The target was the alginate biosynthesis protein AlgF from Burkholderiaceae, possibly a single domain of it, and the starting design was a 67-residue minibinder.

Target sequence: MKKLASLIFATCAAIATAAHAEGAGQSAIHLADSPSVAFIGDSIDWNVHFGKDGRDIVLSPRASVANETNMIFLTPGGPAAYDIAKNGAATPDNDRRIVQNGGTLELAPRRVSILELPGEITRVEASRSLRLHIMGEADHRYVALKYLPFHDSRIKETGRLTVTTDSGTYSFDVAVGAGAPVYRLATPI

Starting design: GFTLIFNDDEEGKEKVDINFYGVDEEEVKEAMKKVREYFKDYSDKDLKIIDVEYEDGKLKKITVQKD

Structure prediction before any mutation:
């Protein structure tokens, strides 16, 4: 009799542990290849977790508040961009815009954008209000950009970006706007 | 292999999360080398490891911050 009561206690504890399996929505990003580099627009609101092979990425909101954002992965085929909804659901963002030398790059608050250049980047000069990285898989032809502080949507400051490559020097005005995840510099015909 | 995730803290300080999958000691050395190279041209020398995470006894993530 007493030994049976002890067994019942152990069973109840196991059932209680299983009740914690319920989670937030599915937010998996599935990539064909594991990326070497990724950028997140809003790392304050989002935790990022990689699966065992580095091709399955799960996003979950921190604490009780999350804002929509994006992630961009550098792959051999180029930038792969995803919109991240408040619940962590990720959908591909295939918006690709062409920008002219001397044109305007729109950056959205809490989002990152990639600018693709036609050649190897050797120097970048930018306003101090911009976070930037020079990246690439085989060569350095990408600049990743976002405003700082990226979480303050009241910023209306206009910035400048100058990029020197082995094929030329290019300049852009940078403004707050709707933005796109990927910009490509127009090439002369 | 590993992936570098570029992000920022609330103060706007740059962070890099190094996410590992199938780690050995050589990959950790390579990852740290790449992080130092990414900061080399535009950074001071004050890189700090601010977090290390393990999963099932295996190294999962290292967070490096530029001061």
């Amino acid at each position: 009799m007493k030994k049976l009561a002890s067994l019942i206690f152990a069973t109840c504890a196991a059932i209680a542990t299983a009740a914690h399996a319920e989670g937030a929505g599915q937010s998996a990003i599935h990539l064909a290849d594991s990326p070497s580099v990724a950028f997140i627009g809003d790392s304050i609101d989002w935790n990022v977790h990689f699966g065992k092979d580095g091709r399955d990425i799960v996003l979950s909101p921190r604490a009780s508040v999350a804002n929509e954002t994006n992630m961009i992965f550098l792959t051999p085929g180029g930038p792969a961009a995803y919109d991240i909804a408040k619940n962590g659901a990720a959908t591909p963002d295939n918006d690709r815009r062409i920008v002219q030398n001397g044109g305007t790059l729109e950056l959205a608050p809490r989002r990152v954008s990639i600018l693709e250049l036609p050649g190897e980047i050797t120097r970048v000069e930018a306003s101090r209000s911009l976070r930037l990285h020079i990246m690439g898989e085989a060569d350095h032809r990408y600049v990743a950009l976002k405003y700082l502080p990226f979480h303050d949507s009241r910023i209306k400051e206009t910035g400048r970006l100058t990029v020197t490559t082995d094929s030329g020097t290019y300049s852009f005005d940078v403004a707050v706007g709707a933005g796109a995840p990927v910009y490509r510099l127009a090439t002369p015909i | 292999g590993f992936t570098l995730i570029f992000n920022d803290d609330e103060e706007g300080k740059e962070k890099v999360d190094i996410n590992f999958y199938g780690v050995d000691e050589e990959e950790v050395k390579e990852a740290m080398k790449k992080v130092r190279e990414y900061f080399k041209d535009y950074s001071d020398k004050d890189l700090k490891i601010i977090d290390v995470e393990y999963e099932d006894g295996k190294l999962k993530k290292i967070t490096v911050q530029k001061d």

All structures and rankings here were predicted, and no affinity measurement backs any of them.

The binder's first strand paired with the target's strand at S36 and A38, through backbone hydrogen bonds from L4 and F6. Binder T3, I5, N19 and Y21 gathered around target F50, while F6 and the helix residue Y38 met target M135. Further along, binder D8 and E14 formed salt bridges with a basic patch on the target, made up of R131 and K146.

The first variant combined L4P and Y38M, at a strand-pairing residue and at the tyrosine resting on target M135. It ranked worse. P4 kept the backbone bond to target A38 but lost the one to S36, and M38 moved to target V37 and E137. Proline has no amide hydrogen to donate, which probably weakened the pairing, though the methionine may also have contributed.

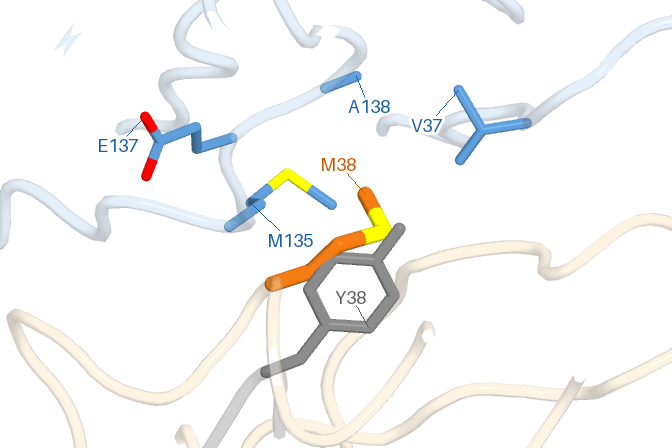
Y38M near target V37, M135 and E137, with the old side chain gray, the new one orange and target residues blue. These views use one predicted model apiece and draw its polar contacts as dashes; the text follows the consensus of the predictions, so the two can differ.

Next came I5L, Y21H and M32L. I5 had touched target V48 and F50, Y21 had covered S34, F50 and K52 to G54, and helix residue M32 had made no lasting contact. This variant ranked better and became the running best. L5 added target A38 and F39 to its contacts, H21 kept F50, D53 and G54, and L32 stayed off the target. Leucine may have filled the hydrophobic surface more fully, but the three changes were never separated.

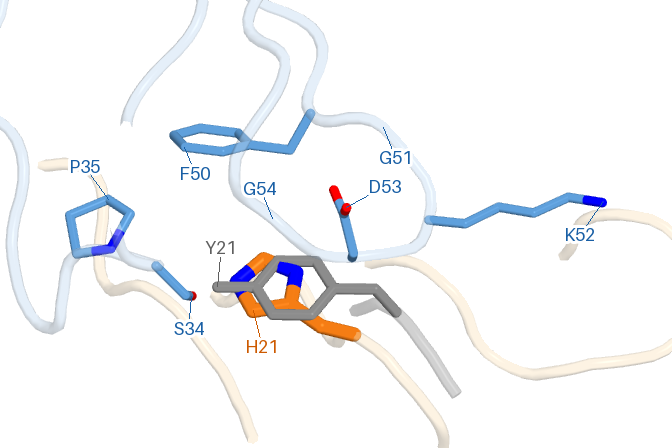
Y21H beside target S34, F50 and the K52 to G54 loop.

D8N and E10M altered two acids. D8 had bonded to target S43, formed salt bridges with R131 and K146 and touched P149, whereas E10 only grazed the target. The ranking hardly moved. N8 retained S43 and hydrogen-bonded to K146, and M10 settled against target I44. Neutral contacts may have made up for the lost charge pairs.

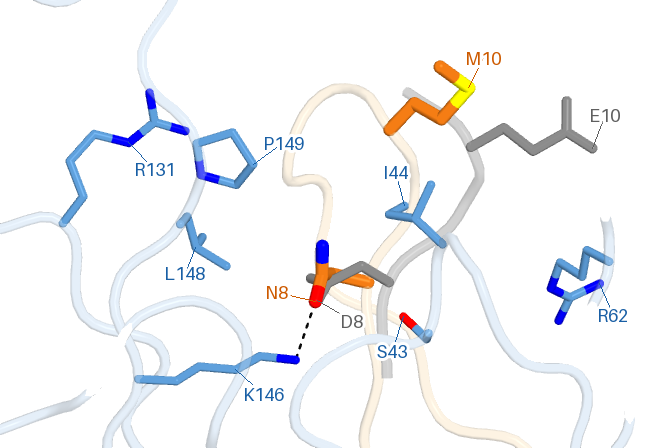
D8N and E10M with target S43, I44, R131 and K146.

F6H, G12F and E14V were tried together. F6 had lain against target V37, F39, H133 and M135, the G12 backbone had bonded to R131, and E14 had engaged R131 and H133. The result was inferior by the score, and the pose shifted. H6 lost target V37 and M135, F12 reached I44, and V14 touched only H133. A polar ring on a hydrophobic patch, or bulk in place of glycine, could have been responsible.

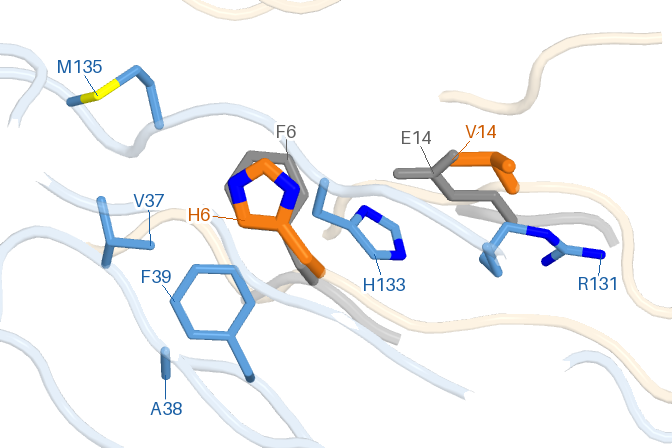
F6H and E14V near target V37, F39, H133 and M135, with the old binder laid onto the new pose.

G12R and E14N revisited the second-strand residues facing target R131 and H133. This pair ranked worse, with the binder displaced. R12 lay on target S43 close to R62, N14 hydrogen-bonded to R131, and binder D8 lost its salt bridge to K146. Adding a positive charge and removing a negative one probably suited this basic surface poorly, and size at position 12 may again have mattered.

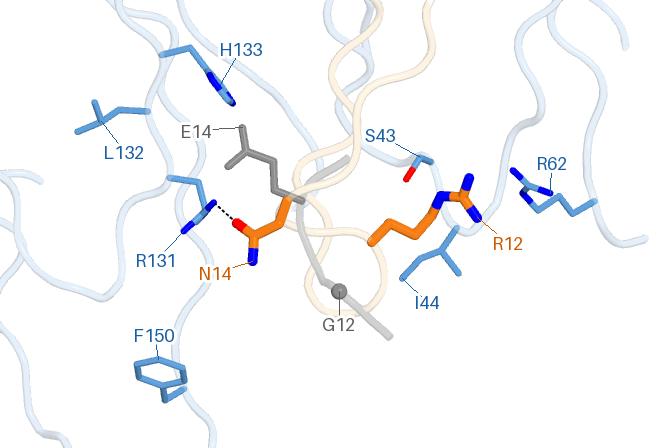
G12R and E14N with target S43, R62, R131 and H133.

N7R replaced a residue resting on target S43, and K45D one in a loop with no stable target contact. The variant was level with the running best. R7 still touched S43 and D45 remained free. Although the arginine came near the like charge of target R62, no net penalty showed.

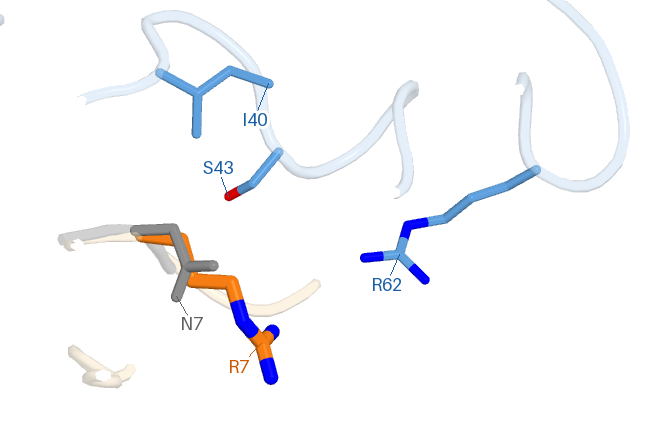
N7R beside target I40, S43 and R62.

T3A, E14D and Y38L shortened three side chains. T3 had hydrogen-bonded to the backbone of target P35 and touched V37 and F50, E14 had met R131 and H133, and Y38 had leaned on M135. The design ranked worse. A3 lost the hydrogen bond and V37, D14 no longer reached H133, and L38 kept M135. Several small losses may have added up.

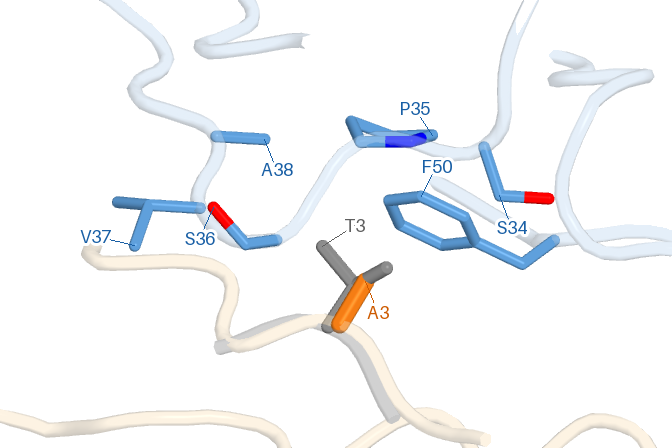
T3A among target P35, V37 and F50.

F6Y, D8Y and E10L changed the ring on target F39 and M135, the acid paired with R131 and K146, and a loosely placed loop residue. This variant ranked far worse. Its placement on the target was too uncertain for contacts to be read. Crowding by two tyrosines along the pairing strand is one possible explanation.

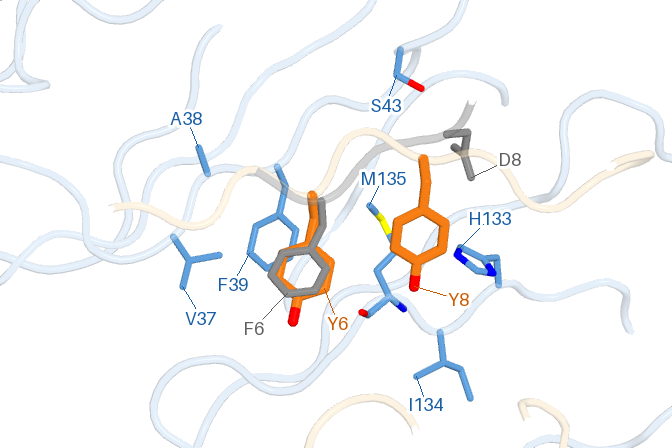
F6Y and D8Y with target V37, F39, S43, H133 and M135.

Near the binder's N-terminus, F2A removed a ring that brushed target P35 and S36, and T3L removed the hydroxyl bonded to P35. By the score the pair was inferior, and the pose moved. A2 only skimmed target S36, while L3 touched P35, S36, V37 and F50 without the hydrogen bond. Extra nonpolar contact apparently did not replace that bond, though losing F2 may also have counted.

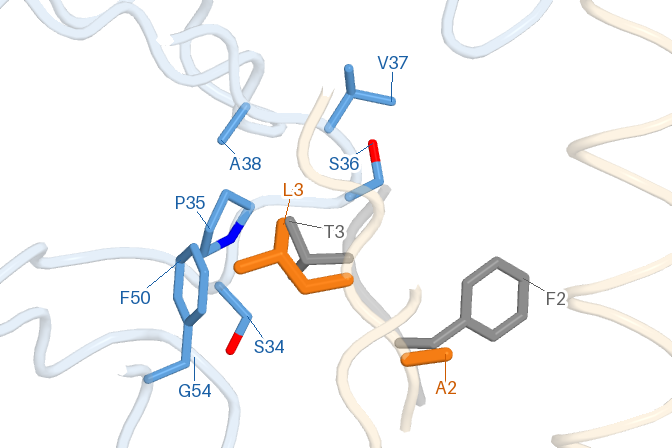
F2A and T3L near target P35, S36, V37 and F50.

F6A, D8N and E14V took away the ring on the target's F39 and M135 patch and both acids near R131. The ranking stayed about the same. A6 kept its backbone bond to target A38 and contact with F39, N8 bonded to S43 and K146, and V14 moved onto M135. Valine may have covered some of the vacated surface. Since E14V was tolerated here, F6H or G12F looked the likelier problem in its earlier combination.

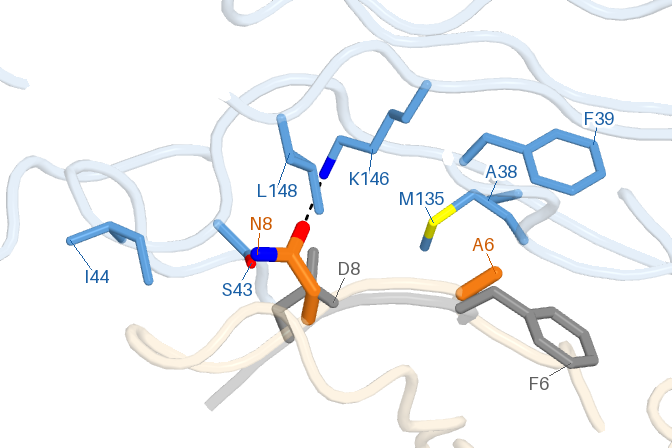
F6A and D8N with target A38, F39, S43, M135 and K146.

D8E lengthened the acid facing target R131 and K146, and K45E reversed a charge away from the interface. The variant was superior by the score and became the running best. E8 held target S43 and the K146 salt bridge but let go of R131 and P149, while binder K60 gained a bond to the backbone of target G51. E45 made no steady contact. Longer reach or a more negative binder may have helped, but the contacts alone did not explain the gain.

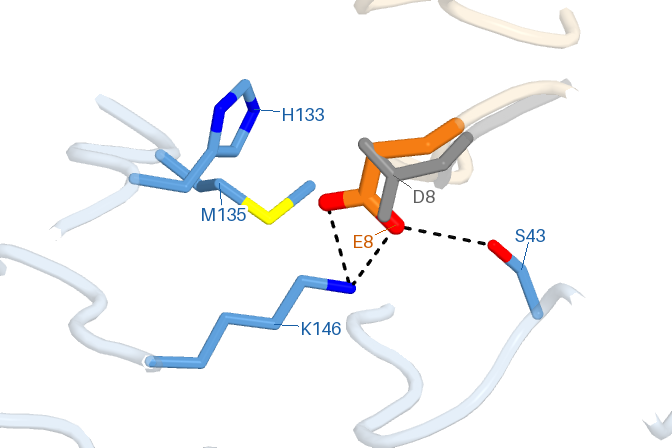
D8E with target S43, H133, M135 and K146, with the old binder laid onto the new pose.

T3M and E11M put methionine in place of the threonine bonded to target P35 and a loop glutamate that skimmed F150. They ranked worse. M3 spread over target P35 to A38 and F50 without the hydrogen bond, M11 had no lasting contact, and binder K60 lost its bond to G51. All three replacements of T3 lacked its hydroxyl, which suggested that this group mattered more than contact area, although none was tested alone.

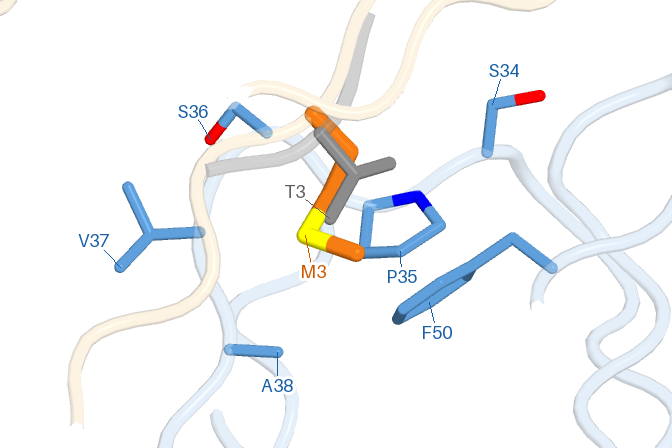
T3M against target P35 to A38 and F50.

V28I in the helix and E53R in the third strand changed residues with no stable target contact. There was no appreciable difference in rank. I28 stayed clear and R53 just brushed target I15, consistent with both lying outside the main interface.

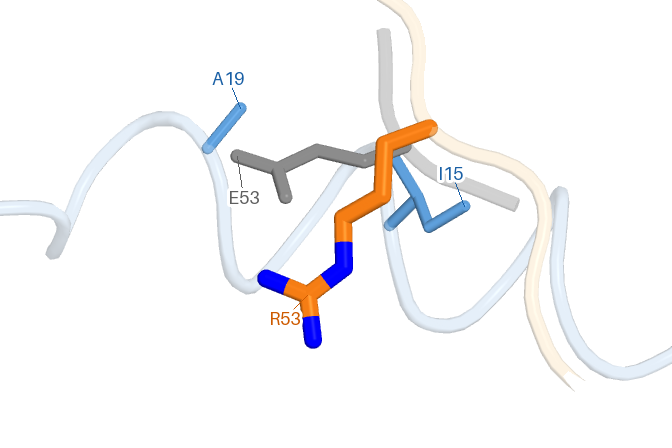
E53R near target I15 and A19.

D9E, N19K and K40G followed. D9 had grazed target I44, N19 had rested on F50, and K40 had sat in a loop away from the target. The variant ranked far worse and the pose shifted. K19 still touched F50 and bonded to the backbone of target V48, but binder L5 lost F39 and K60 lost its bonds to F50 and G51. The long lysine may have pushed the binder out of position, or the glycine may have loosened its fold.

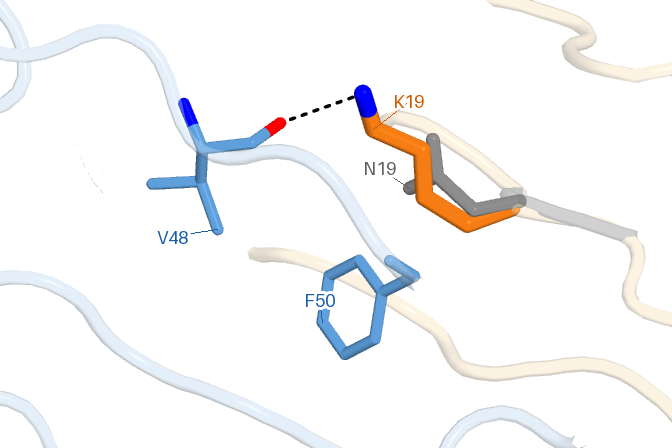
N19K with target V48 and F50, with the old binder laid onto the new pose.

E11Y, K60N and I62T altered a residue skimming target F150, the lysine bonded to the F50 and G51 backbone, and a residue off the interface. The score treated this variant and the running best about equally. Y11 still only grazed F150, neither N60 nor T62 held the target, and binder E8 picked up P149. The lysine's bonds therefore seemed dispensable.

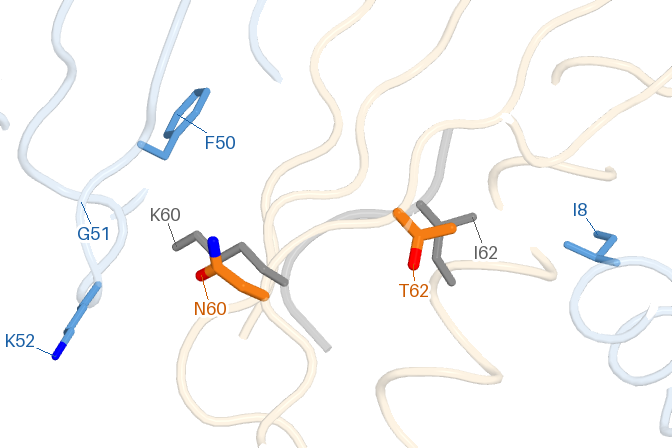
K60N and I62T with target F50, G51 and K52.

D9N, Y38F and V52A came next. D9 had lightly touched target I44, Y38 had rested on M135 and now also bonded to the I134 backbone, and V52 had made no contact. The combination ranked worse. F38 touched target H133 and M135 but lost the hydrogen bond, and binder K60 lost its bond to F50, even as E8 and G12 gained bonds to R131. The missing hydroxyl may have been the cost, or alanine may have weakened the binder's own packing.

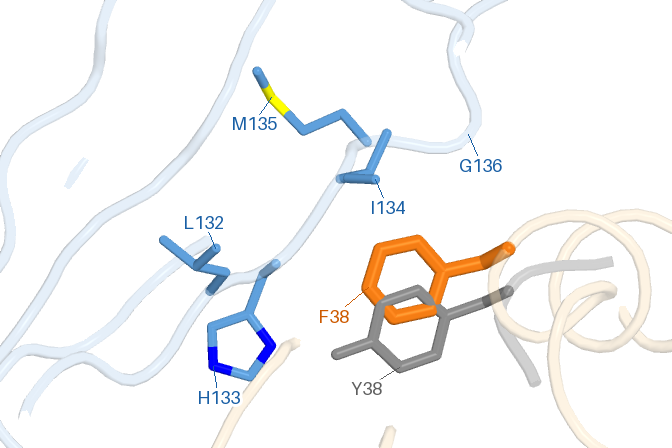
Y38F beside target H133, I134 and M135.

H21Q changed the ring lying on target F50, D53 and G54, while D44F and D51S changed acids away from the target. This design was inferior to the running best. Q21 gained a hydrogen bond to target S34 and kept D53 and G54 but left F50, and neither F44 nor S51 engaged. Losing ring contact with F50 was a plausible cause, as was the loss of two negative charges.

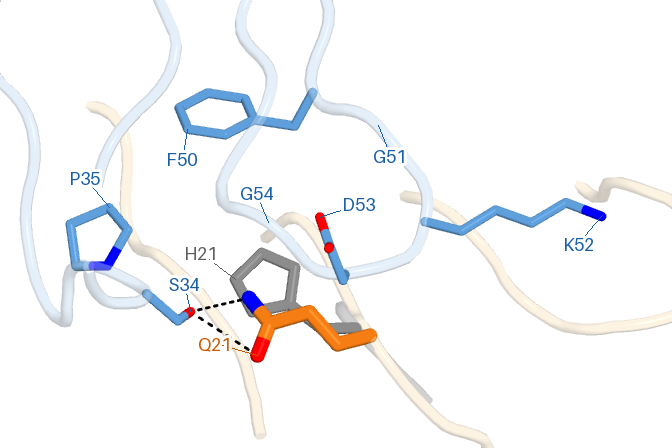
H21Q with target S34, F50, D53 and G54.

The best design overall was the D8E and K45E variant, which also carried I5L, Y21H and M32L. It ranked far better than the start and had a confidently predicted interface.

Final design: GFTLLFNEDEEGKEKVDINFHGVDEEEVKEALKKVREYFKDYSDEDLKIIDVEYEDGKLKKITVQKD

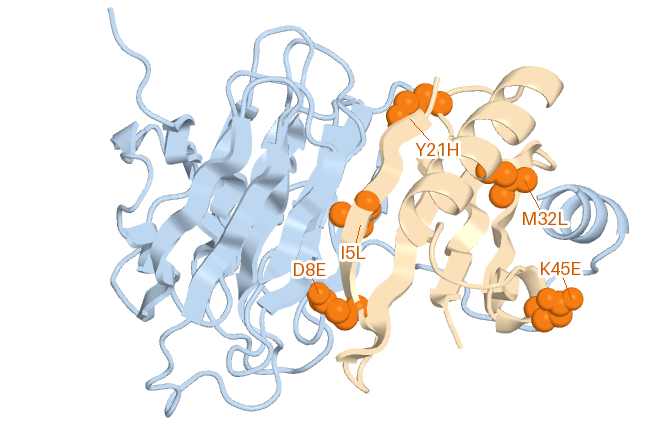
The whole final complex, with the target pale blue, the binder pale orange and side chains that differ from the start as orange spheres.

The predictions favored a binder whose backbone at positions 4 and 6 paired with target S36 and A38. Around target F50, they favored threonine at 3 to bond with P35, leucine at 5, a compact asparagine at 19 and a ring such as histidine at 21. On the other side, the preferred set was glutamate at 8 for target S43 and K146, glycine at 12, and tyrosine at 38 for I134 and M135. Position 6 accepted phenylalanine, or alanine alongside V14, and positions 7 and 60 appeared tolerant. The changes to avoid were proline in the pairing strand, nonpolar replacements at 3, polar rings at 6, bulk at 12 and lysine at 19. Because every variant combined changes, these preferences remained inferences, firmest where a position was tried repeatedly.